# A nanobody against a DUF5666 domain

An aspartate sat in an acidic loop of the target, with a glutamate just before it and another aspartate close behind. The target was a DUF5666 domain-containing protein from Thermodesulfobacteriota, and the binder was a nanobody. Everything said here about structures and binding came from computer predictions, not measurements.

Target sequence: MTETTTIRGIVIPVAWDEKGDVISVAIATYQEEKYLVADSSTGRRLISLLKKSVAVEGVIKDEDTDKIIYAKTIRIDQYGTQDTGRKTNQINGK

Starting nanobody: QVQLQESGGGLVQPGGSLRLSCAASGTISRLVAMGWYRQAPGKERELVASILADGSTKYAESVEGRFTISRDNVKNTLYLQMNSLKPEDTAMYYCRDKLSDSWGQGTQVTVSS

Co-folded model of the target and the binder:
């Protein structure tokens, strides 16, 4: 049975193709650790989430000083509380 | 898929030098988290050197100061410069892409008088 862990952080680029498009990413945690995202279909979805705050559930392996996450699920976290009070279209009748 | 091909191994006398190459093909790795490993007969594979995209490196204590890992992203090639070789360095040497868990076929290094 393989235990999973959830890490939280911001998606950052770590590799680019010849055209300058990002092809590999890592999760930079708020504790300043970097988790490289393993090549998988779920892991590749993180490329579209550059600069977003995410929670990634997966198996983490320490590979010769590299921390690598094999992503199983991805959730986009809102980065902190939304700015200001509620913006609302609701009509208070008033 | 990443495919890796090692080359540059051979027979060398103690104190000699060799430069290993690992040519990478495929779309994913771009040599982000790469390593050289070795396996002597009857032993487990062990880390020799690793390198990250930011250029940070790590070496096994047994090779520190003698071996240098580097990469050329234009040629998509990982290198291991091996100086001051000792008989204890005799092994099959493998390169690995950690993100895809891909291995090359290996290249033999033999250090013998």
């Amino acid at each position: 049975m393989t235990e999973t862990t959830t890490i939280r952080g911001i998606v950052i680029p770590v590799a680019w193709d010849e055209k300058g498009d990002v092809i590999s990413v890592a999760i930079a945690t708020y504790q300043e650790e970097k988790y490289l995202v393993a090549d998988s279909s779920t892991g590749r979805r993180l490329i579209s989430l550059l600069k977003k705050s995410v929670a990634v559930e997966g198996v983490i392996k320490d590979e010769d000083t590299d921390k690598i996450i094999y992503a199983k699920t991805i959730r986009i976290d809102q980065y902190g509380t939304q700015d200001t009070g509620r913006k609302t279209n609701q009509i208070n009748g008033k | 898929q990443v495919q890796l091909q090692e080359s540059g191994g051979g027979l060398v006398q103690p104190g000699g030098s060799l430069r290993l190459s690992c040519a990478a093909s495929g779309t994913i790795s771009r040599l982000v988290a790469m390593g050289w490993y070795r396996q002597a007969p009857g032993k487990e594979r062990e880390l020799v050197a690793s390198i990250l995209a930011d250029g940070s490196t790590k070496y096994a204590e047994s090779v520190e100061g003698r071996f240098t890992i580097s990469r050329d992203n234009v040629k998509n090639t990982l290198y291991l410069q091996m100086n001051s070789l000792k008989p204890e360095d005799t092994a099959m040497y493998y390169c690995r892409d950690k993100l895809s868990d891909s291995w090359g076929q290996g290249t033999q290094v033999t250090v013998s008088s």

Numbering runs sequentially along each chain rather than following an antibody scheme, and all substitutions were in the binder. That aspartate, the target's D64, initially met the binder's framework residues Y37 and L47, along with K98 in the CDR3 loop. Each design was built on, and compared with, the best design so far.

## I28G and T57I

I28 in CDR1 rested against the target's D39, while T57 in CDR2 had no lasting contact. The design was level with the start by the score and was not kept. G28 only grazed the target's I23, I57 stayed uninvolved, and the binder's K98 lost a backbone hydrogen bond. The isoleucine at 28 seemed dispensable.

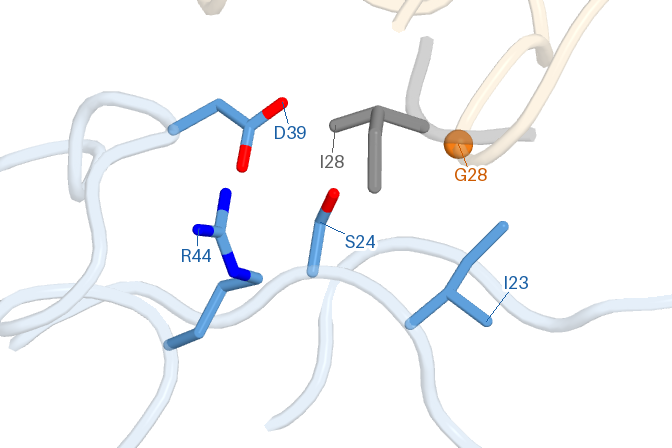
I28G near the target's I23, S24, D39 and R44, with the old side chain gray, the new one orange and target residues blue. Throughout, dashed lines are the polar contacts of just the one model drawn; the description keeps to bonds found in a majority of the models.

## R96M and L99R

In CDR3, R96 formed a salt bridge with the target's E63. L99 lay against the target's L36 and I68, and its backbone hydrogen-bonded to that of D39. The design underperformed in silico and could not be placed reliably. Removing a paired charge and putting a charge beside hydrophobic residues were both plausible costs.

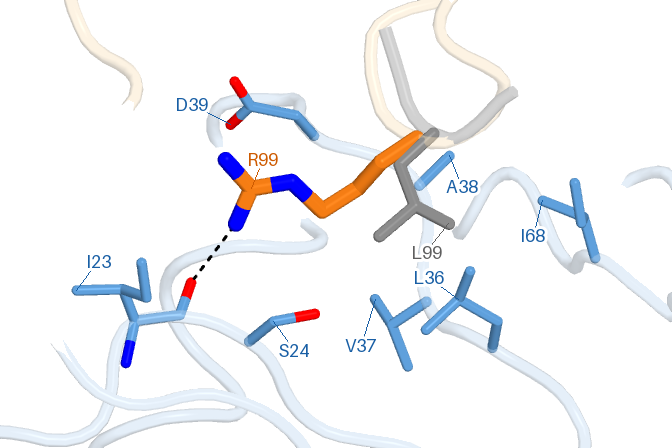
L99R with the target's L36, D39 and I68.

## V32L and L99F

V32 in CDR1 brushed the target's V14, A15 and S24, and L99 occupied the L36/I68 patch. Predicted affinity was much lower, with no dependable binding geometry. Both replacements were hydrophobic but larger, so crowding was a possible cause.

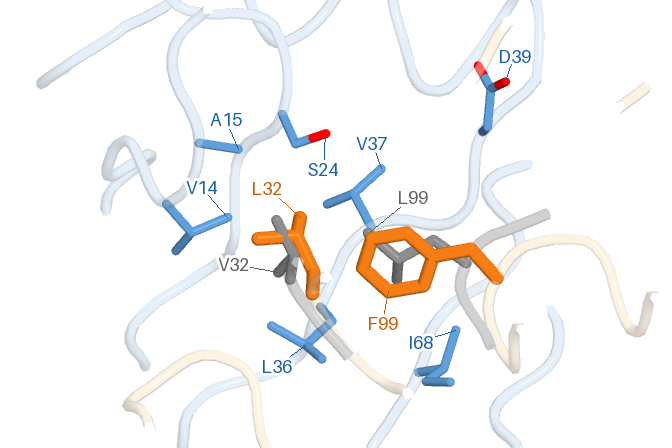
L99F and V32L among the target's V14, A15, S24, L36 and I68.

## V32L and L99W

The lightly engaged V32 again became leucine, while L99, beside the target's L36 and I68, became tryptophan. This was a far poorer predicted binder than the start, and its position was uncertain. The patch may have lacked room for a ring, but both aromatic designs carried V32L, which could equally have been responsible.

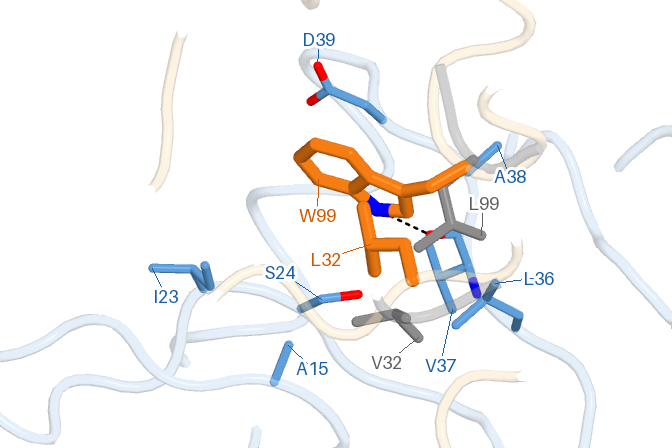
L99W and V32L near the target's A15, S24, L36 and D39.

## A33L and K98R

A33 in CDR1 just reached the target's L36 and D66. K98 leaned on the target's E63 and D64, hydrogen-bonded to the E63 backbone, and formed salt bridges with D64 and D66. The design was predicted to bind much more weakly. No reliable complex emerged, and since the positive charge was retained, the bulk of the pair was a possible but unconfirmed cause.

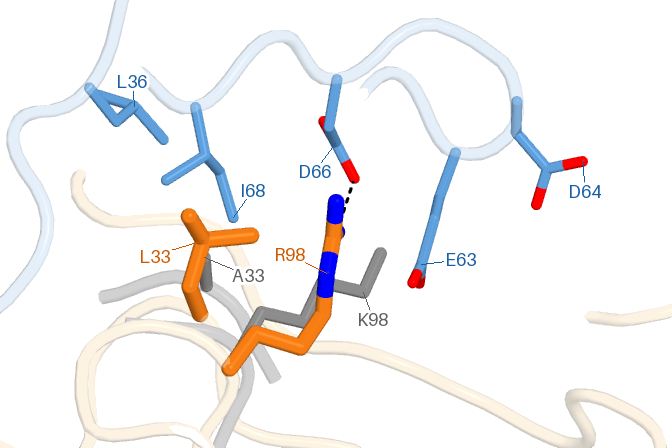
K98R and A33L beside the target's L36, E63, D64 and D66.

## T27V and R96G

T27 in CDR1 made no persistent contact, whereas R96 paired with the target's E63. The result was greatly inferior by the score and had no settled placement. Glycine cannot form a salt bridge and also loosens the backbone, making R96G the likelier cause.

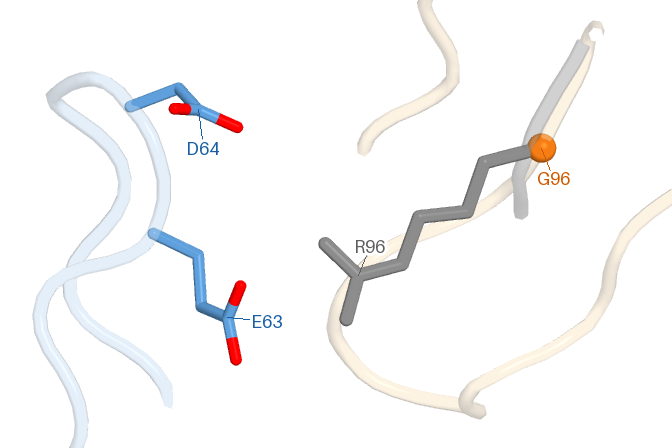
R96G laid onto the earlier design's pose, with the target's E63 and D64.

## S50F and K58I

In CDR2, S50 skimmed the target's D64 and K58 lay along T65. The design underperformed badly in silico, leaving its orientation unresolved. Two hydrophobic side chains probably made poor neighbors for an acidic loop, whose carboxylates need water or polar partners.

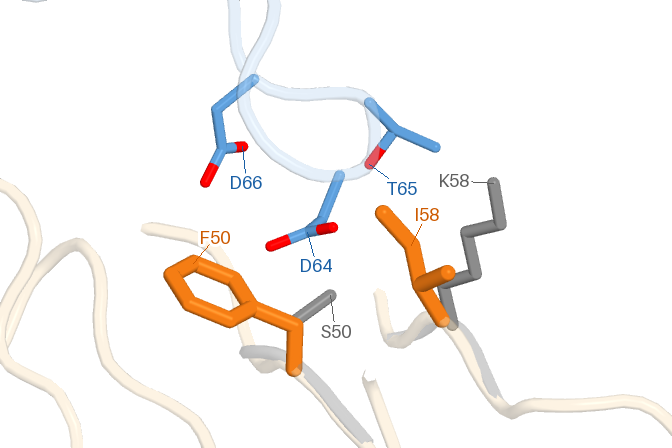
K58I and S50F laid onto the earlier design's pose, with the target's D64, T65 and D66.

## A33T and R96G

A33 sat at the edge of the target's L36 and D66, and R96 supplied the salt bridge to E63. Predicted affinity fell steeply, and the complex was again uncertain. Every design lacking R96 had now lost ground, which suggested that the arginine mattered, although it was never changed alone.

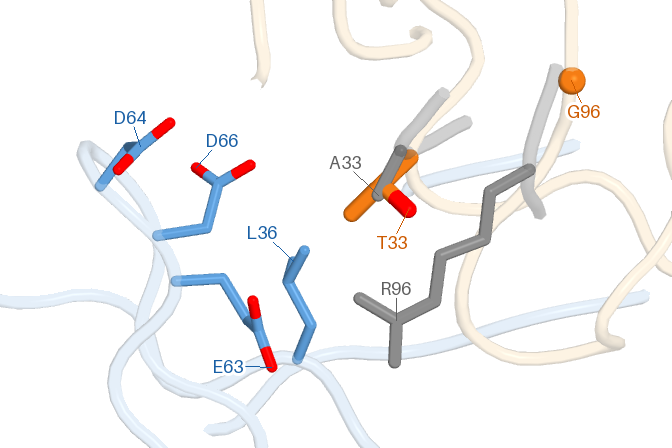
A33T and R96G near the target's L36, E63, D64 and D66.

## I28D and K98L

I28 contacted the target's D39, and K98 engaged E63, D64 and D66. The design was a poorer predicted binder. D28 scarcely reached the target's I23, while L98 settled against I68.

The binder shifted, bringing its V32 onto the target's L36, its L52 from D66 to K67, and its K58 into a hydrogen bond with the E63 backbone. These gains apparently could not offset losing the salt bridges of K98 and R96.

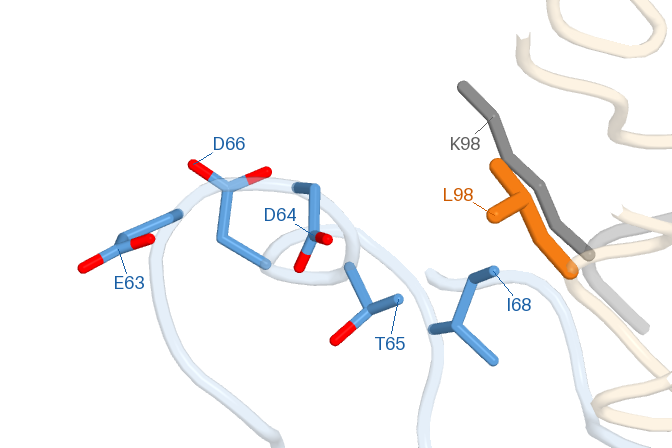
K98L with the target's E63, D64, D66 and I68.

## I28V and S50N

I28 lay against the target's D39, and S50 was marginally in contact with D64. Predicted affinity was essentially unchanged, so the starting design stayed. V28 brushed the target's I23 and D39. N50 hydrogen-bonded to the D64 backbone, but the binder's K98 lost its salt bridge to that residue, perhaps an even trade.

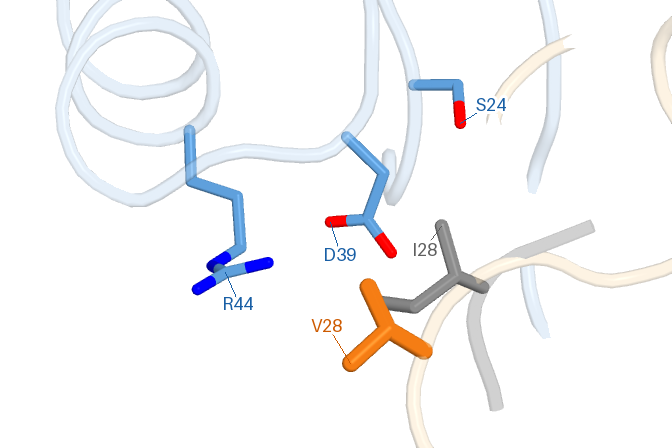
I28V near the target's S24, D39 and R44.

## T27V and K98V

T27 had no regular partner, while K98 reached into the target's acidic loop. The design was predicted to bind far more weakly and found no convincing arrangement. Like leucine, valine could not pair with the carboxylates, a likely cost, though T27V had also appeared in an earlier large decline.

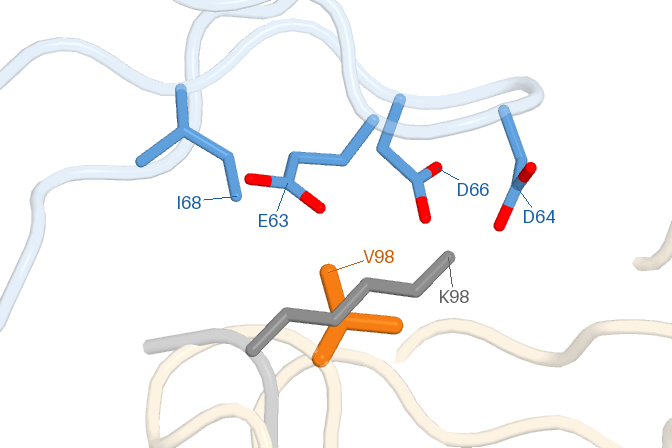
K98V facing the target's E63, D64, D66 and I68.

## I28S and K98R

I28 rested on the target's D39, and K98 bridged D64 and D66 while also contacting E63. The design performed about as well as the start in silico and was not adopted. S28 grazed the target's I23 and D39, and R98 kept only the salt bridge to D66. Arginine thus seemed an acceptable source of charge here, so K98R alone probably did not explain the decline seen alongside A33L.

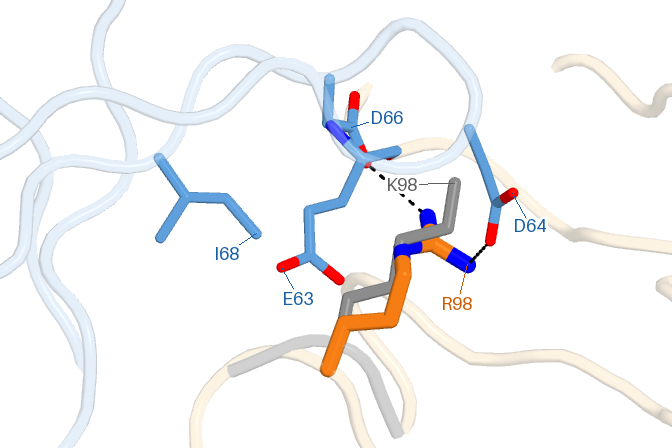
K98R with the target's E63, D64, D66 and I68.

## A33L and A53R

A33 lightly contacted the target's L36 and D66, and A53 in CDR2 hardly reached V14. The design was superior by the score and became the best design so far. L33 pressed against the target's D66, while R53 lay on I23 and hydrogen-bonded to the W16 backbone. Arginine suits such a spot because its long stem can cover a hydrophobic residue while its tip donates hydrogen bonds.

The binder also moved. Its V32 met the target's S24, and its K58 gained a hydrogen bond to T65 and a salt bridge to D66. Its R30 left the target's A15, and its L52 left D66. Since A33L had fared poorly with K98R, its effect probably depended on its companion substitution.

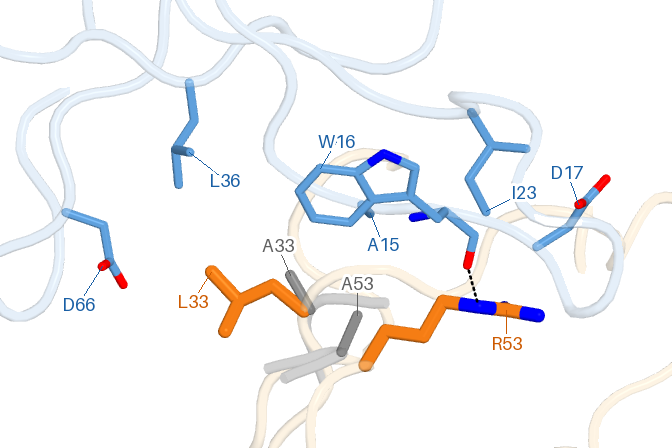
A53R and A33L, with the old binder laid onto the new pose, near the target's W16, I23 and D66.

## R30N and S100R

In the shifted complex, R30 in CDR1 formed a salt bridge with the target's D39 but also lay against R44, a like charge. S100 in CDR3 only brushed D39. Predicted affinity was higher, and both substitutions were carried forward.

N30 rested on the target's I23, and R100 lay against D39 and took over the salt bridge, although the binder's L99 lost contact with L36. Together, the substitutions probably kept the attraction to D39 while relieving repulsion from R44.

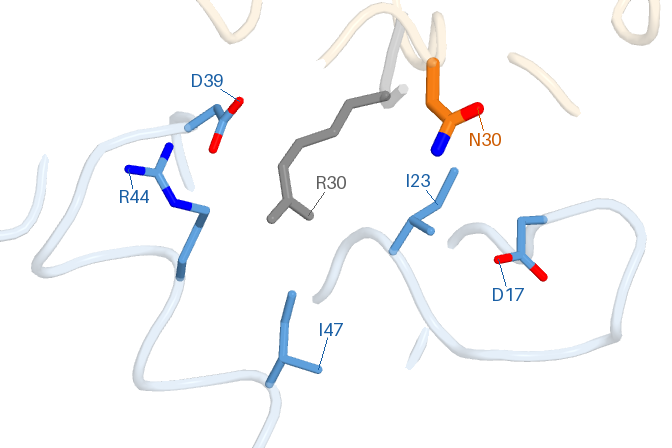
R30N among the target's I23, D39 and R44.

## R53A and D101P

R53 covered the target's A15 and I23 and bonded to the W16 backbone. D101 in CDR3 sat at the fringe of the target's K61 and Y70. The design was a much poorer predicted binder, with no trustworthy placement. Alanine gave up the arginine's reach, but proline might also have distorted CDR3, so the causes could not be separated.

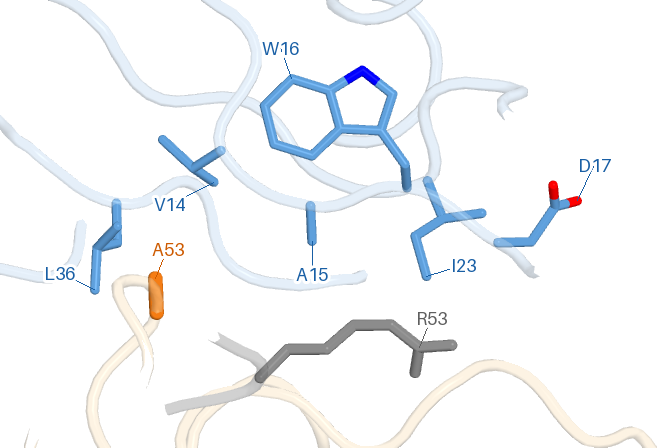
R53A laid onto the earlier design's pose, with the target's A15, W16 and I23.

## I28T and D101F

I28 by now only skimmed the target's D39 and R44, and D101 had little contact with K61 and Y70. The design outperformed the best design so far in silico and replaced it.

T28 remained peripheral, near the target's D39. F101 nestled among the target's A38, K61, I68 and Y70, and the binder's K98 regained close contact with E63. A ring suits this mix of hydrophobic side chains and lysine stem. F101 was the likelier contributor, although it was not tested alone.

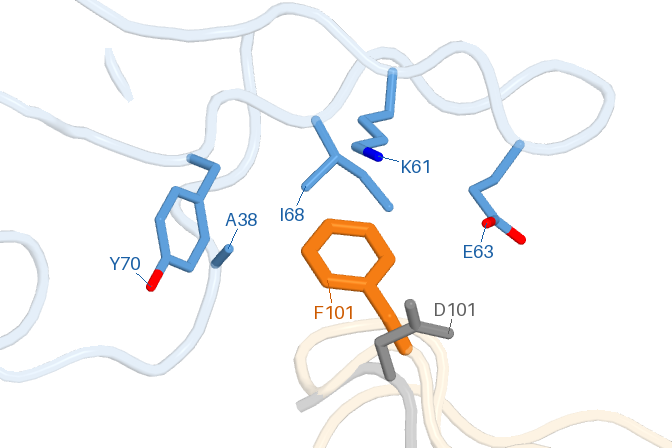
D101F amid the target's A38, K61, I68 and Y70.

## K58Y and R100H

K58 hydrogen-bonded to the target's T65 and paired with D66, while R100 paired with D39. The design was far inferior by the score, and its binding geometry was unresolved. Tyrosine is neutral and histidine mostly so, which probably removed salt bridges from separate parts of the interface.

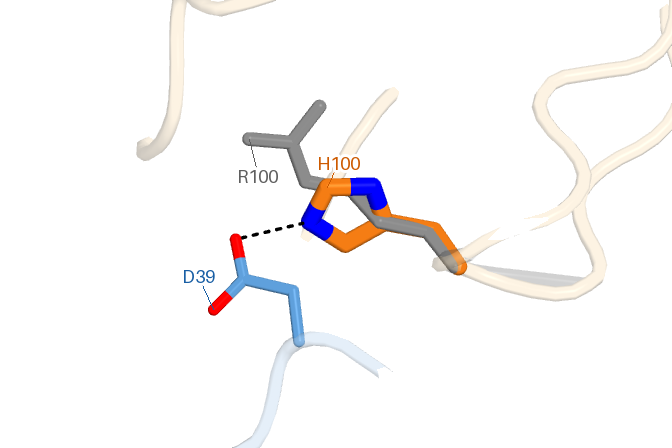
R100H beside the target's D39.

## What the target wants from a binder

The best design overall carried I28T, R30N, A33L, A53R, S100R and D101F. It was a far better predicted binder than the start, with a confidently modelled interface.

Final nanobody: QVQLQESGGGLVQPGGSLRLSCAASGTTSNLVLMGWYRQAPGKERELVASILRDGSTKYAESVEGRFTISRDNVKNTLYLQMNSLKPEDTAMYYCRDKLRFSWGQGTQVTVSS

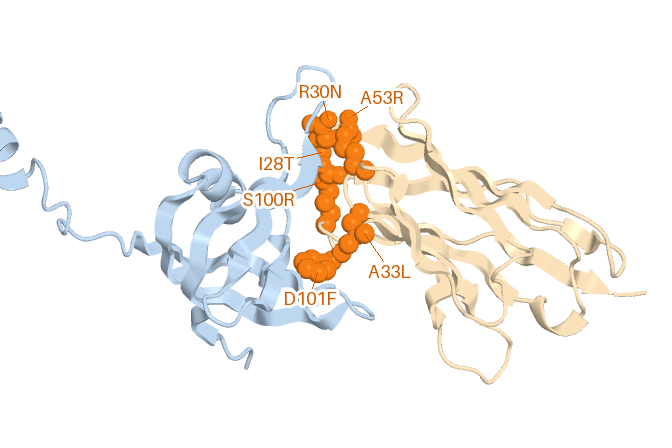
The final complex, with the target pale blue, the binder pale orange and side chains that differ from the start as orange spheres.

The predictions favored positive side chains facing the target's carboxylates: binder R96 for E63, K98 for D64 and D66, K58 for D66, and R100 for D39. The binder's Y37 and L47 flanked the target's D64 but were never varied.

They also favored fitted hydrophobic contacts, with the binder's L99 on the target's L36 and I68 and an aromatic ring at 101 beside Y70. A long hydrogen-bond donor at binder position 53 suited the target's A15, W16 and I23. The binder's V32 and L33 filled out the interface, while position 28 tolerated several smaller residues.

Because substitutions came in pairs, these preferences remained inferences. The predictions argued against removing the binder's positive charges at 58, 96, 98 or 100, enlarging 32 and 99 together, and placing a positive charge beside the target's R44.